Predicted effects of binding-loop mutations in a nanobody against dynein light chain roadblock

An arginine on a strand is the most distinctive residue of this target site: it places a positive charge on a surface that is otherwise rich in nonpolar side chains. The target was dynein light chain roadblock from the alga Micromonas, a relative of the small subunits associated with the dynein motor; the sequence used may be one domain of it. The binder was a nanobody of 120 residues.

Target sequence: MASNEVEEAVKRINSHKGVMGVLVVNYDGVPIKTSMEAAETVQHAALITHFTQKAKGVIKQLDPDNEVTFLRVRSKKHEILIAPDENYILVVLQNPGSAFVNE

Starting nanobody sequence: QVQLQESGGGLVQPGGSLRLSCAASGSIGRIFMGGWYRQAPGKQREQVATINFLGFTYYADSVKGRFTISRDNAKNTVYLQMNSLKPEDTAVYYCNAVFLGGKHPLPESWGQGTQVTVSS

Predicted starting complex, target first:
């Protein structure tokens, strides 16, 4: 799978009204693909990777046969969707306004 | 590699209904975002509806209120319920899905398309 196919998938996600940014990051906090500016990407990659690892640890400590499938963090200004996978973490920043709840 | 198979197209009278299905096969990944696109003859392909892994949906203005996208994670399938069909809905409908899983992030697949024709 060439990197341009990943880029096309990122563009497709980012084309939805209300999506503010898309980031694919590995578990070492290294960005693989991003739709955001460089400084914003580095900051989110580092912080969200760390947060995700903590969340995974909490669930494993509560039940070792369980695992995190996704996280949703809503803040005053927007929300962050986090979909951890085996080899990477998908992060989507989105506006919880009319575009995502247009039904 | 994931293959998408559309079904449920056909010929229907104005005001009628059809339900399109898009089943993913050959994949162990989960659908992050599924969607339906359509292309009428002589026109560009347009986004009709999408649904993400949290169940959030998006609809083009031209179909809002008439079409409903949904998903069945157990069957790895995305559906488009099309009600109150109009002749301008006539097009080839394509399923698209972006997946989580495998070695490559965000693998994407397209179906081959299913014809929907709305005419009296």
């Amino acid at each position: 799978m060439a990197s341009n196919e990943v880029e096309e998938a990122v563009k497709r996600i980012n084309s939805h009204k209300g999506v503010m940014g898309v980031l694919v990051v590995n578990y070492d906090g290294v960005p693989i693909k991003t739709s955001m500016e460089a400084a914003e990407t580095v900051q989110h990659a580092a912080l969200i990777t760390h947060f995700t690892q903590k969340a995974k640890g909490v669930i494993k400590q509560l039940d070792p046969d369980n695992e995190v499938t996704f996280l949703r963090v809503r803040s005053k200004k927007h929300e962050i969707l986090i979909a951890p996978d085996e080899n990477y973490i998908l992060v989507v920043l989105q506006n919880p306004g009319s575009a995502f709840v247009n039904e | 590699q994931v293959q998408l198979q559309e079904s449920g197209g056909g010929l229907v009278q104005p005001g009628g209904s059809l339900r399109l299905s898009c089943a993913a096969s050959g994949s162990i990944g989960r659908i992050f975002m599924g969607g339906w696109y359509r292309q009428a003859p002589g026109k560009q392909r347009e986004q009709v509806a999408t649904i993400n892994f949290l169940g959030f949906t998006y609809y083009a203005d031209s179909v809002k209120g008439r079409f409903t996208i949904s998903r069945d994670n157990a069957k790895n399938t995305v559906y488009l319920q099309m009600n109150s069909l109009k002749p301008e809905d006539t097009a080839v409908y394509y399923c698209n899905a972006v997946f989580l899983g495998g070695k490559h992030p965000l693998p994407e697949s397209w179906g081959q398309g299913t014809q929907v024709t709305v005419s009296s």

The arginine is Arg72. Near it in the site are the acidic Glu79 and the nonpolar Phe70 and Leu81. A helix contributes a second arginine, Arg12, along with Glu8 and Ile13, and His16 follows in a loop. Residues were numbered sequentially along each chain. Structures and binding outcomes alike were computed, and nothing here has been measured. The starting nanobody, which served as the first current lead, had no reliably predicted placement on the target.

The first variant carried N96F, which replaced a polar asparagine in CDR3 with a large aromatic residue. Owing to N96F, the complex was predicted to weaken, and the starting design remained the current lead. Neither version gave a dependable pose, so the contacts cannot explain the result. Loss of the polar amide may have contributed.

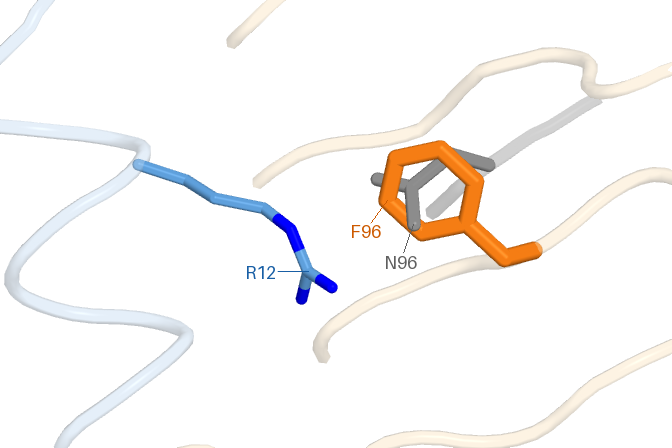
Close-up of N96F, with the old side chain in gray, the new one in orange and target residue Arg12 in blue. Each close-up shows one of several predicted models, with close polar atoms joined by dashes; some don't hold up in repeat predictions, and the text doesn't count them.

The next variant carried T50A in CDR2, which trimmed threonine to a small side chain without a hydroxyl. Given T50A, the variant was expected to fall short of the current lead in binding the target, and the mutation was not kept. No trustworthy contacts were available before or after it. The missing hydroxyl is a plausible cause, but only an inference.

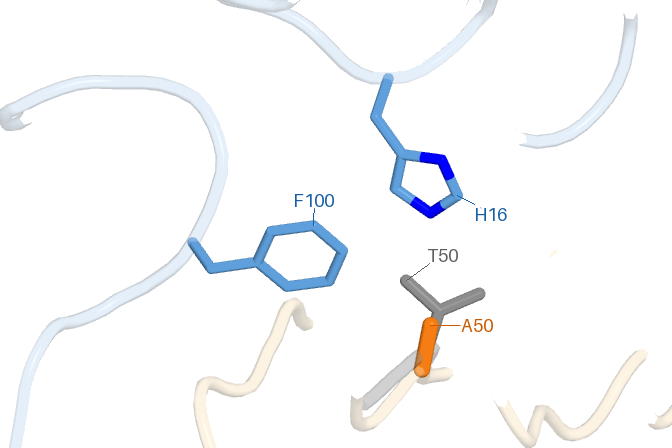
Close-up of T50A, with target residues His16 and Phe100 drawn.

Y58L + Y59F changed two neighboring CDR2 tyrosines, the first to an aliphatic residue and the second to an aromatic one without the hydroxyl. The Y58L + Y59F variant was a predicted drop, binding the target worse than the current lead, and was set aside. Both mutations removed a hydroxyl, which may have mattered, but the pose was too uncertain to show any contact, and the two effects could not be separated.

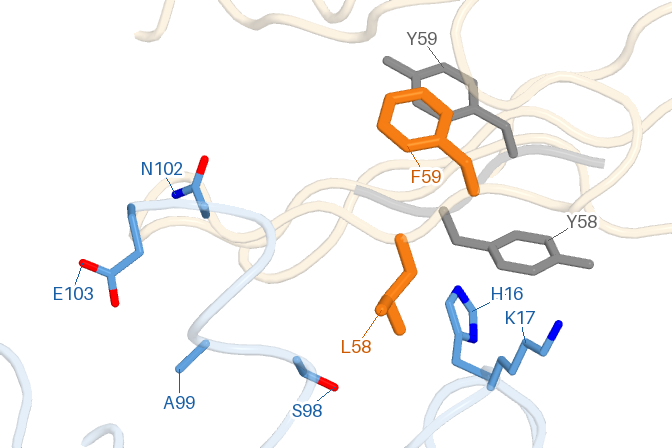
Close-up of Y58L + Y59F, with target residues His16, Lys17, Ser98, Ala99, Asn102 and Glu103 drawn.

T57L + Y58W also altered CDR2, exchanging threonine for a greasy leucine and tyrosine for the bulkier tryptophan. Owing to T57L + Y58W, the complex was predicted to weaken, so the starting design stayed in place. The pair made this stretch larger and less polar, a possible reason for the loss. Without a confident placement, neither mutation could be blamed individually.

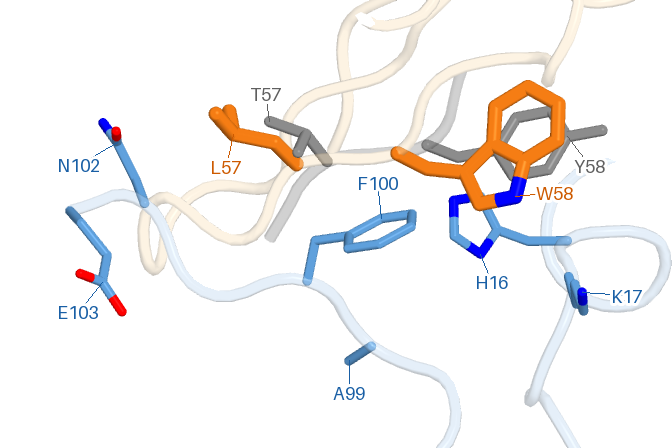
Close-up of T57L + Y58W, with target residues His16, Lys17, Ala99, Phe100, Asn102 and Glu103 drawn.

T50I returned to CDR2 position 50, this time with a larger, wholly nonpolar side chain. Given T50I, the variant was expected to fall short of the current lead, which was left unchanged. As with alanine, the hydroxyl was gone, and its absence fits both results better than size does, since one replacement was smaller and the other larger. The contacts themselves remained unresolved.

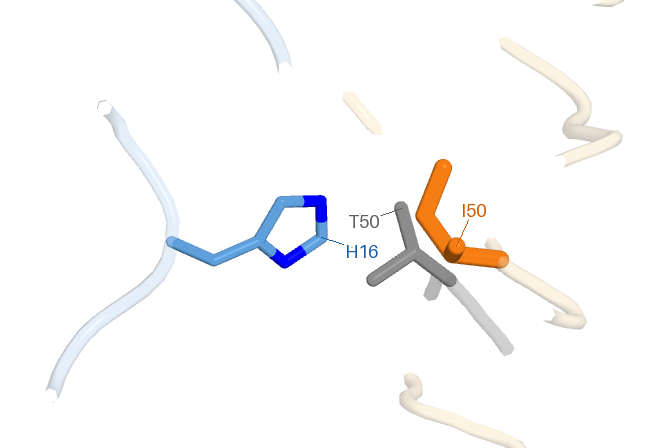
Close-up of T50I, with target residue His16 drawn.

L54V + F56D combined a modest trimming of one CDR2 side chain with the replacement of an aromatic ring by an acid. The L54V + F56D variant was a predicted keeper, binding the target better than the starting design, and it became the current lead. In its model, Val54 lay against the target's Phe70, Arg72 and Leu81, while Asp56 formed a salt bridge with Arg72 and a hydrogen bond to Gln94. Asp56 also sat close to Glu79, a like charge. Pairing an acid with Arg72 probably helped, but the earlier contacts were unknown and the two mutations came together.

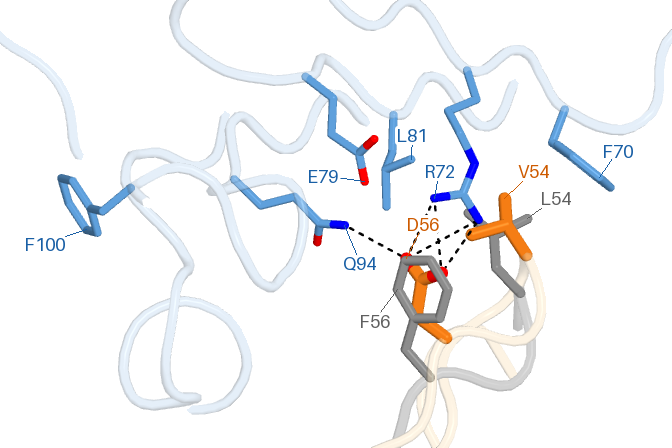
Close-up of L54V + F56D, with target residues Phe70, Arg72, Glu79, Leu81, Gln94 and Phe100 drawn.

N96F + E108R changed two CDR3 residues of the new lead, the second by reversing its charge. Owing to N96F + E108R, the complex was predicted to weaken greatly, and neither mutation was carried forward. Before the change, Asn96 touched the target's Arg12, and Glu108 formed a salt bridge with that arginine while contacting Ala9 and lying near Glu8. No reliable pose survived. Placing an arginine where an acid had paired with Arg12 would be expected to cause repulsion, though the share due to each mutation is unknown.

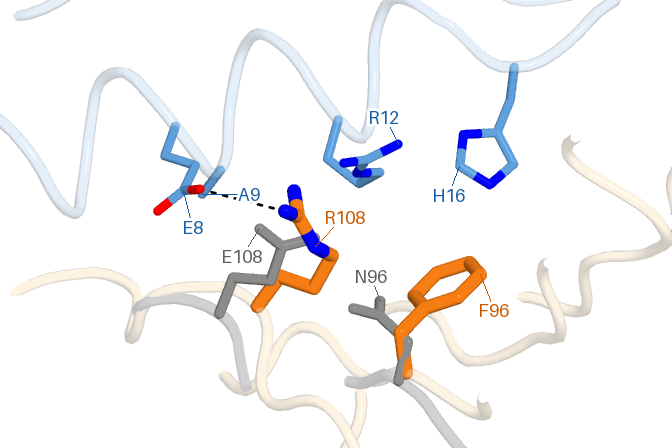
Close-up of N96F + E108R, with target residues Glu8, Ala9, Arg12 and His16 drawn.

G101A added a single methyl group in CDR3. Given G101A, the variant was expected to equal the current lead, which was retained. The backbone of residue 101 kept its hydrogen bond to the target's Tyr88, and the backbone of neighboring Gly102 gained one to Asn87. Val54, however, no longer contacted Arg72. Preservation of the main contact probably accounts for the small effect.

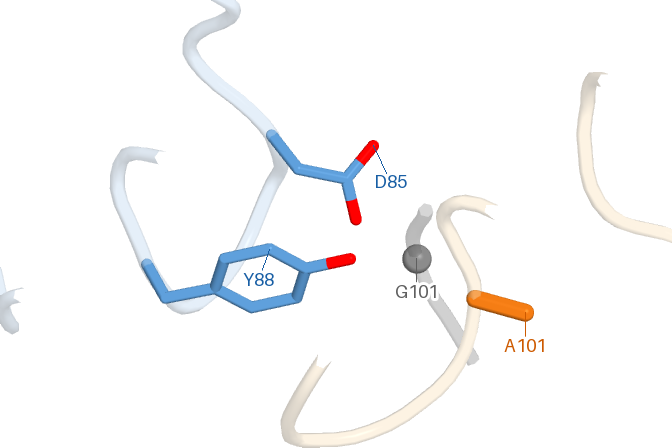
Close-up of G101A, with target residues Asp85 and Tyr88 drawn.

T50S kept a hydroxyl at CDR2 position 50 while removing a methyl group. The T50S variant was predicted to bring no gain and no loss, so threonine stayed. Thr50 had lain against the target's His16; Ser50 did the same and also hydrogen-bonded to it. Retention of a small hydroxyl-bearing side chain probably explains the similar result.

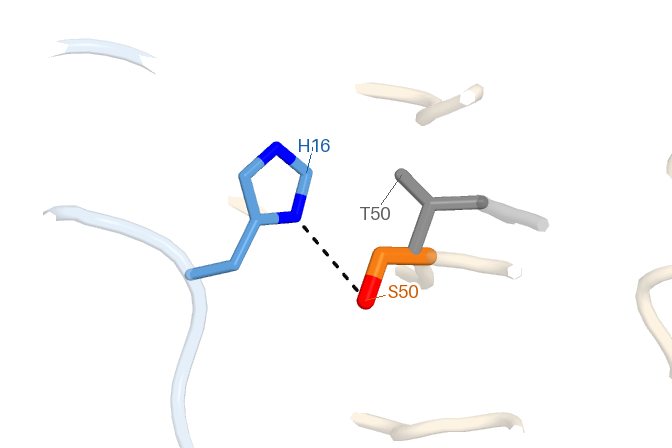
Close-up of T50S in the lead carrying Val54 and Asp56, with target residue His16 drawn.

L100M exchanged one nonpolar CDR3 side chain for a longer, more flexible one. Owing to L100M, the complex was predicted to strengthen, and the mutation was carried into the current lead. Both side chains contacted the target's Ala83, Asp85, Tyr88 and Leu90, so the direct contacts do not explain the gain. Nearby, the Gly102 backbone gained a hydrogen bond to Asn87, and His104 reached Val6. These shifts may have helped.

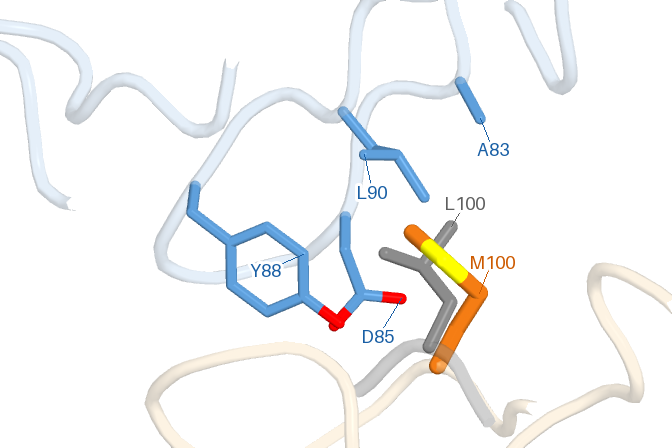
Close-up of L100M, with target residues Ala83, Asp85, Tyr88 and Leu90 drawn.

M33L replaced a flexible nonpolar side chain in CDR1 with a branched one. Given M33L, the variant was expected to equal the current lead, and Met33 was retained. Both residues contacted the target's Ile13 and His16. Their shared nonpolar character probably made the exchange easy to tolerate, although some surrounding CDR3 contacts shifted.

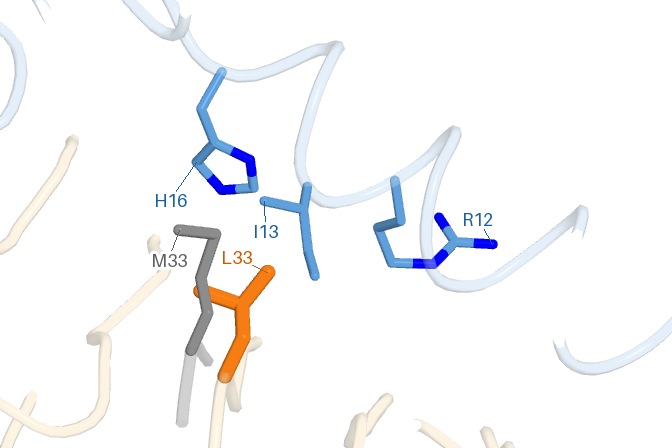
Close-up of M33L, with target residues Arg12, Ile13 and His16 drawn.

R30M removed a positive charge from CDR1. The R30M variant was predicted to bring no gain and no loss, leaving Arg30 in the lead. The arginine side chain had hydrogen-bonded to the backbone of the target's Thr69 and Pro84, whereas Met30 held no lasting contact. Those hydrogen bonds therefore appear to have contributed little overall.

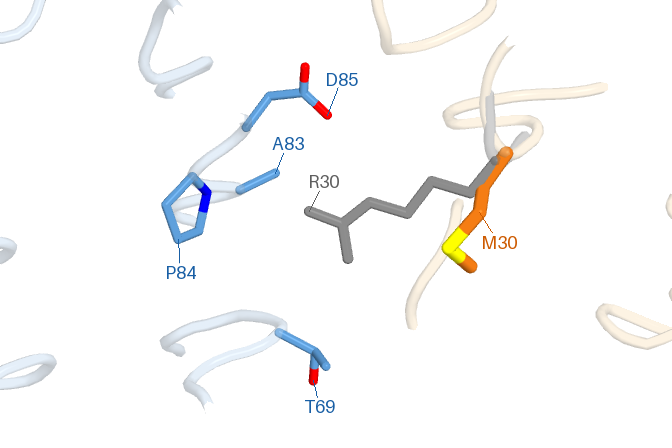
Close-up of R30M, with target residues Thr69, Ala83, Pro84 and Asp85 drawn.

T50S was then examined again, now with Met100 present in the lead. Owing to T50S, the complex was predicted to stay essentially as before, and Thr50 was kept. Threonine and serine each hydrogen-bonded to the target's His16 and rested against it. The shared hydroxyl again offers a simple explanation.

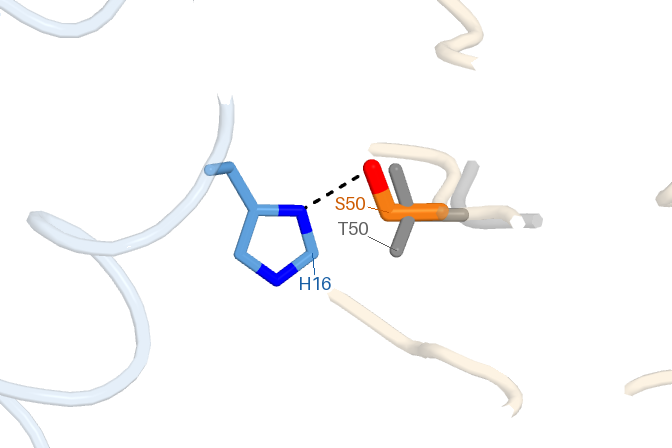
Close-up of T50S in the lead carrying Met100, with target residue His16 drawn.

D56L replaced the CDR2 acid with a nonpolar side chain. Given D56L, the variant was expected to fall short of the current lead, so Asp56 remained. The aspartate's salt bridge with Arg72 and hydrogen bond to Gln94 disappeared, and Leu56 contacted the target's Ala99 instead. Losing the charge partner for Arg72 probably outweighed relief from the nearby Glu79.

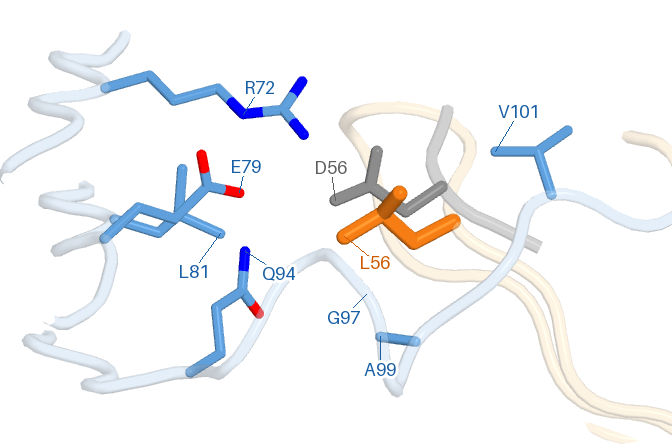
Close-up of D56L, with target residues Arg72, Glu79, Leu81, Gln94, Gly97, Ala99 and Val101 drawn.

R30S put a short polar residue at the CDR1 arginine position. The R30S variant was predicted to bring no gain and no loss, and the lead was unchanged. Ser30, like Met30, lost the hydrogen bonds to the backbone of Thr69 and Pro84 without forming a stable replacement. This again suggests that the arginine's contacts were dispensable.

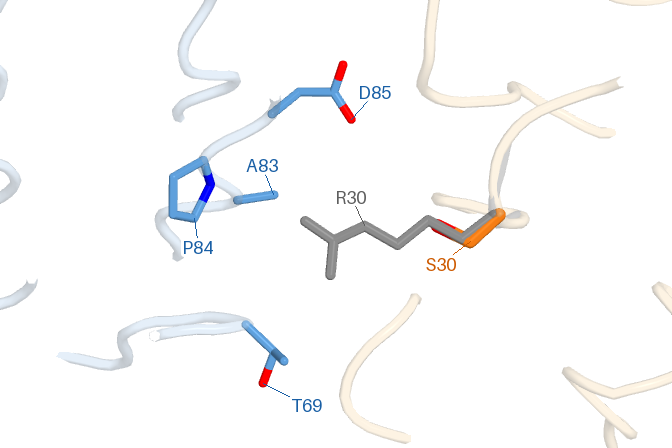
Close-up of R30S, with target residues Thr69, Ala83, Pro84 and Asp85 drawn.

F32E + V54K introduced an acid in CDR1 and a base in CDR2, both in place of nonpolar residues. Owing to F32E + V54K, the complex was predicted to weaken greatly, and both mutations were rejected. Phe32 had contacted the target's Ile13, Ala83, Leu90 and Val92, and Val54 had contacted Phe70 and Leu81. The variant had no reliable pose. Charges facing these nonpolar surfaces were probably unfavorable, but the individual effects were not isolated.

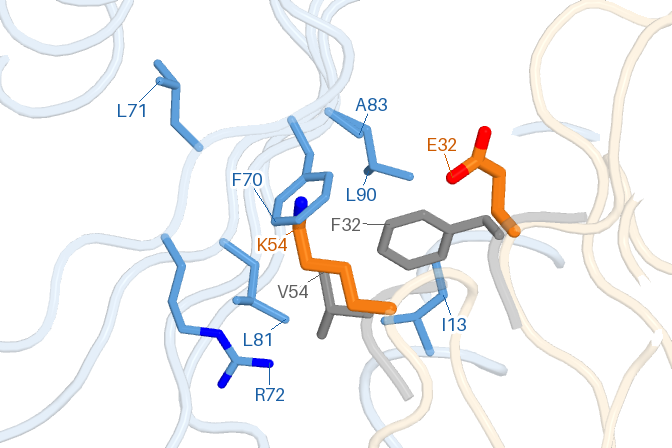
Close-up of F32E + V54K, with the variant laid onto the earlier design's pose and target residues Ile13, Phe70, Leu71, Arg72, Leu81, Ala83 and Leu90 drawn.

F32I replaced the CDR1 aromatic ring with a smaller, branched nonpolar side chain. Given F32I, the variant was expected to surpass the current lead by a wide margin, and it became the new lead. Ile32 kept contact with the target's Ile13 and Leu90 but lost Ala83 and Val92. Elsewhere, Tyr37 gained a hydrogen bond to Arg12 and Phe53 reached Ile82, while Thr50 lost its hydrogen bond to His16. A better fit of the smaller side chain is plausible, but the contacts do not fully account for so large a gain.

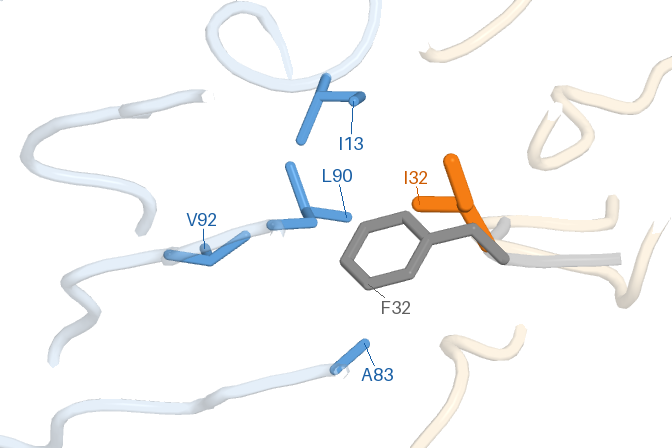
Close-up of F32I, with target residues Ile13, Ala83, Leu90 and Val92 drawn.

The best design overall was therefore the starting nanobody with F32I, L54V, F56D and L100M. It was predicted to bind far better than the start, with a confidently modelled interface.

Final nanobody sequence: QVQLQESGGGLVQPGGSLRLSCAASGSIGRIIMGGWYRQAPGKQREQVATINFVGDTYYADSVKGRFTISRDNAKNTVYLQMNSLKPEDTAVYYCNAVFMGGKHPLPESWGQGTQVTVSS

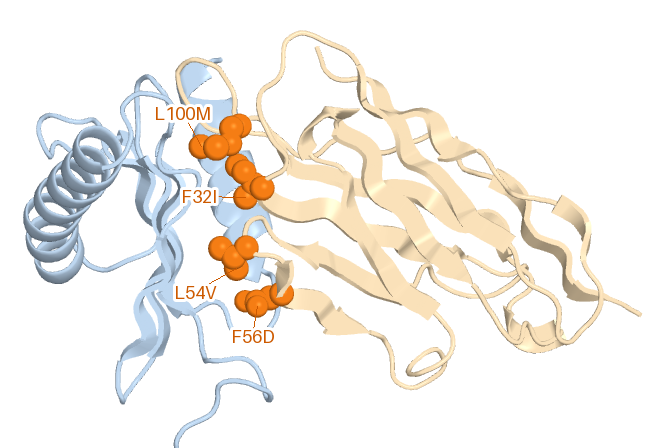
The whole final complex, with the target in pale blue, the nanobody in pale orange and the side chains that differ from the start as orange spheres.

For this target, the predictions favored an acid at binder position 56 to pair with Arg72; leucine there was worse. Position 54 suited a small nonpolar residue beside Phe70 and Leu81, though its contribution was never isolated. Position 32 favored isoleucine against Ile13 and Leu90, while methionine at 100 was preferred to leucine near Ala83 and Tyr88. Position 50 called for a small side chain with a hydroxyl beside His16: serine matched threonine, whereas alanine and isoleucine were worse. In CDR3, Glu108 offered a charge partner for Arg12, and the backbones of Gly101 and Gly102 hydrogen-bonded to Tyr88 and Asn87. Positions 30, 33 and 101 tolerated the substitutions examined. The predictions advised against phenylalanine at 96 and, with less certainty because mutations were combined, against reversing the charge at 108, placing charges at 32 and 54, or altering the tyrosines at 58 and 59.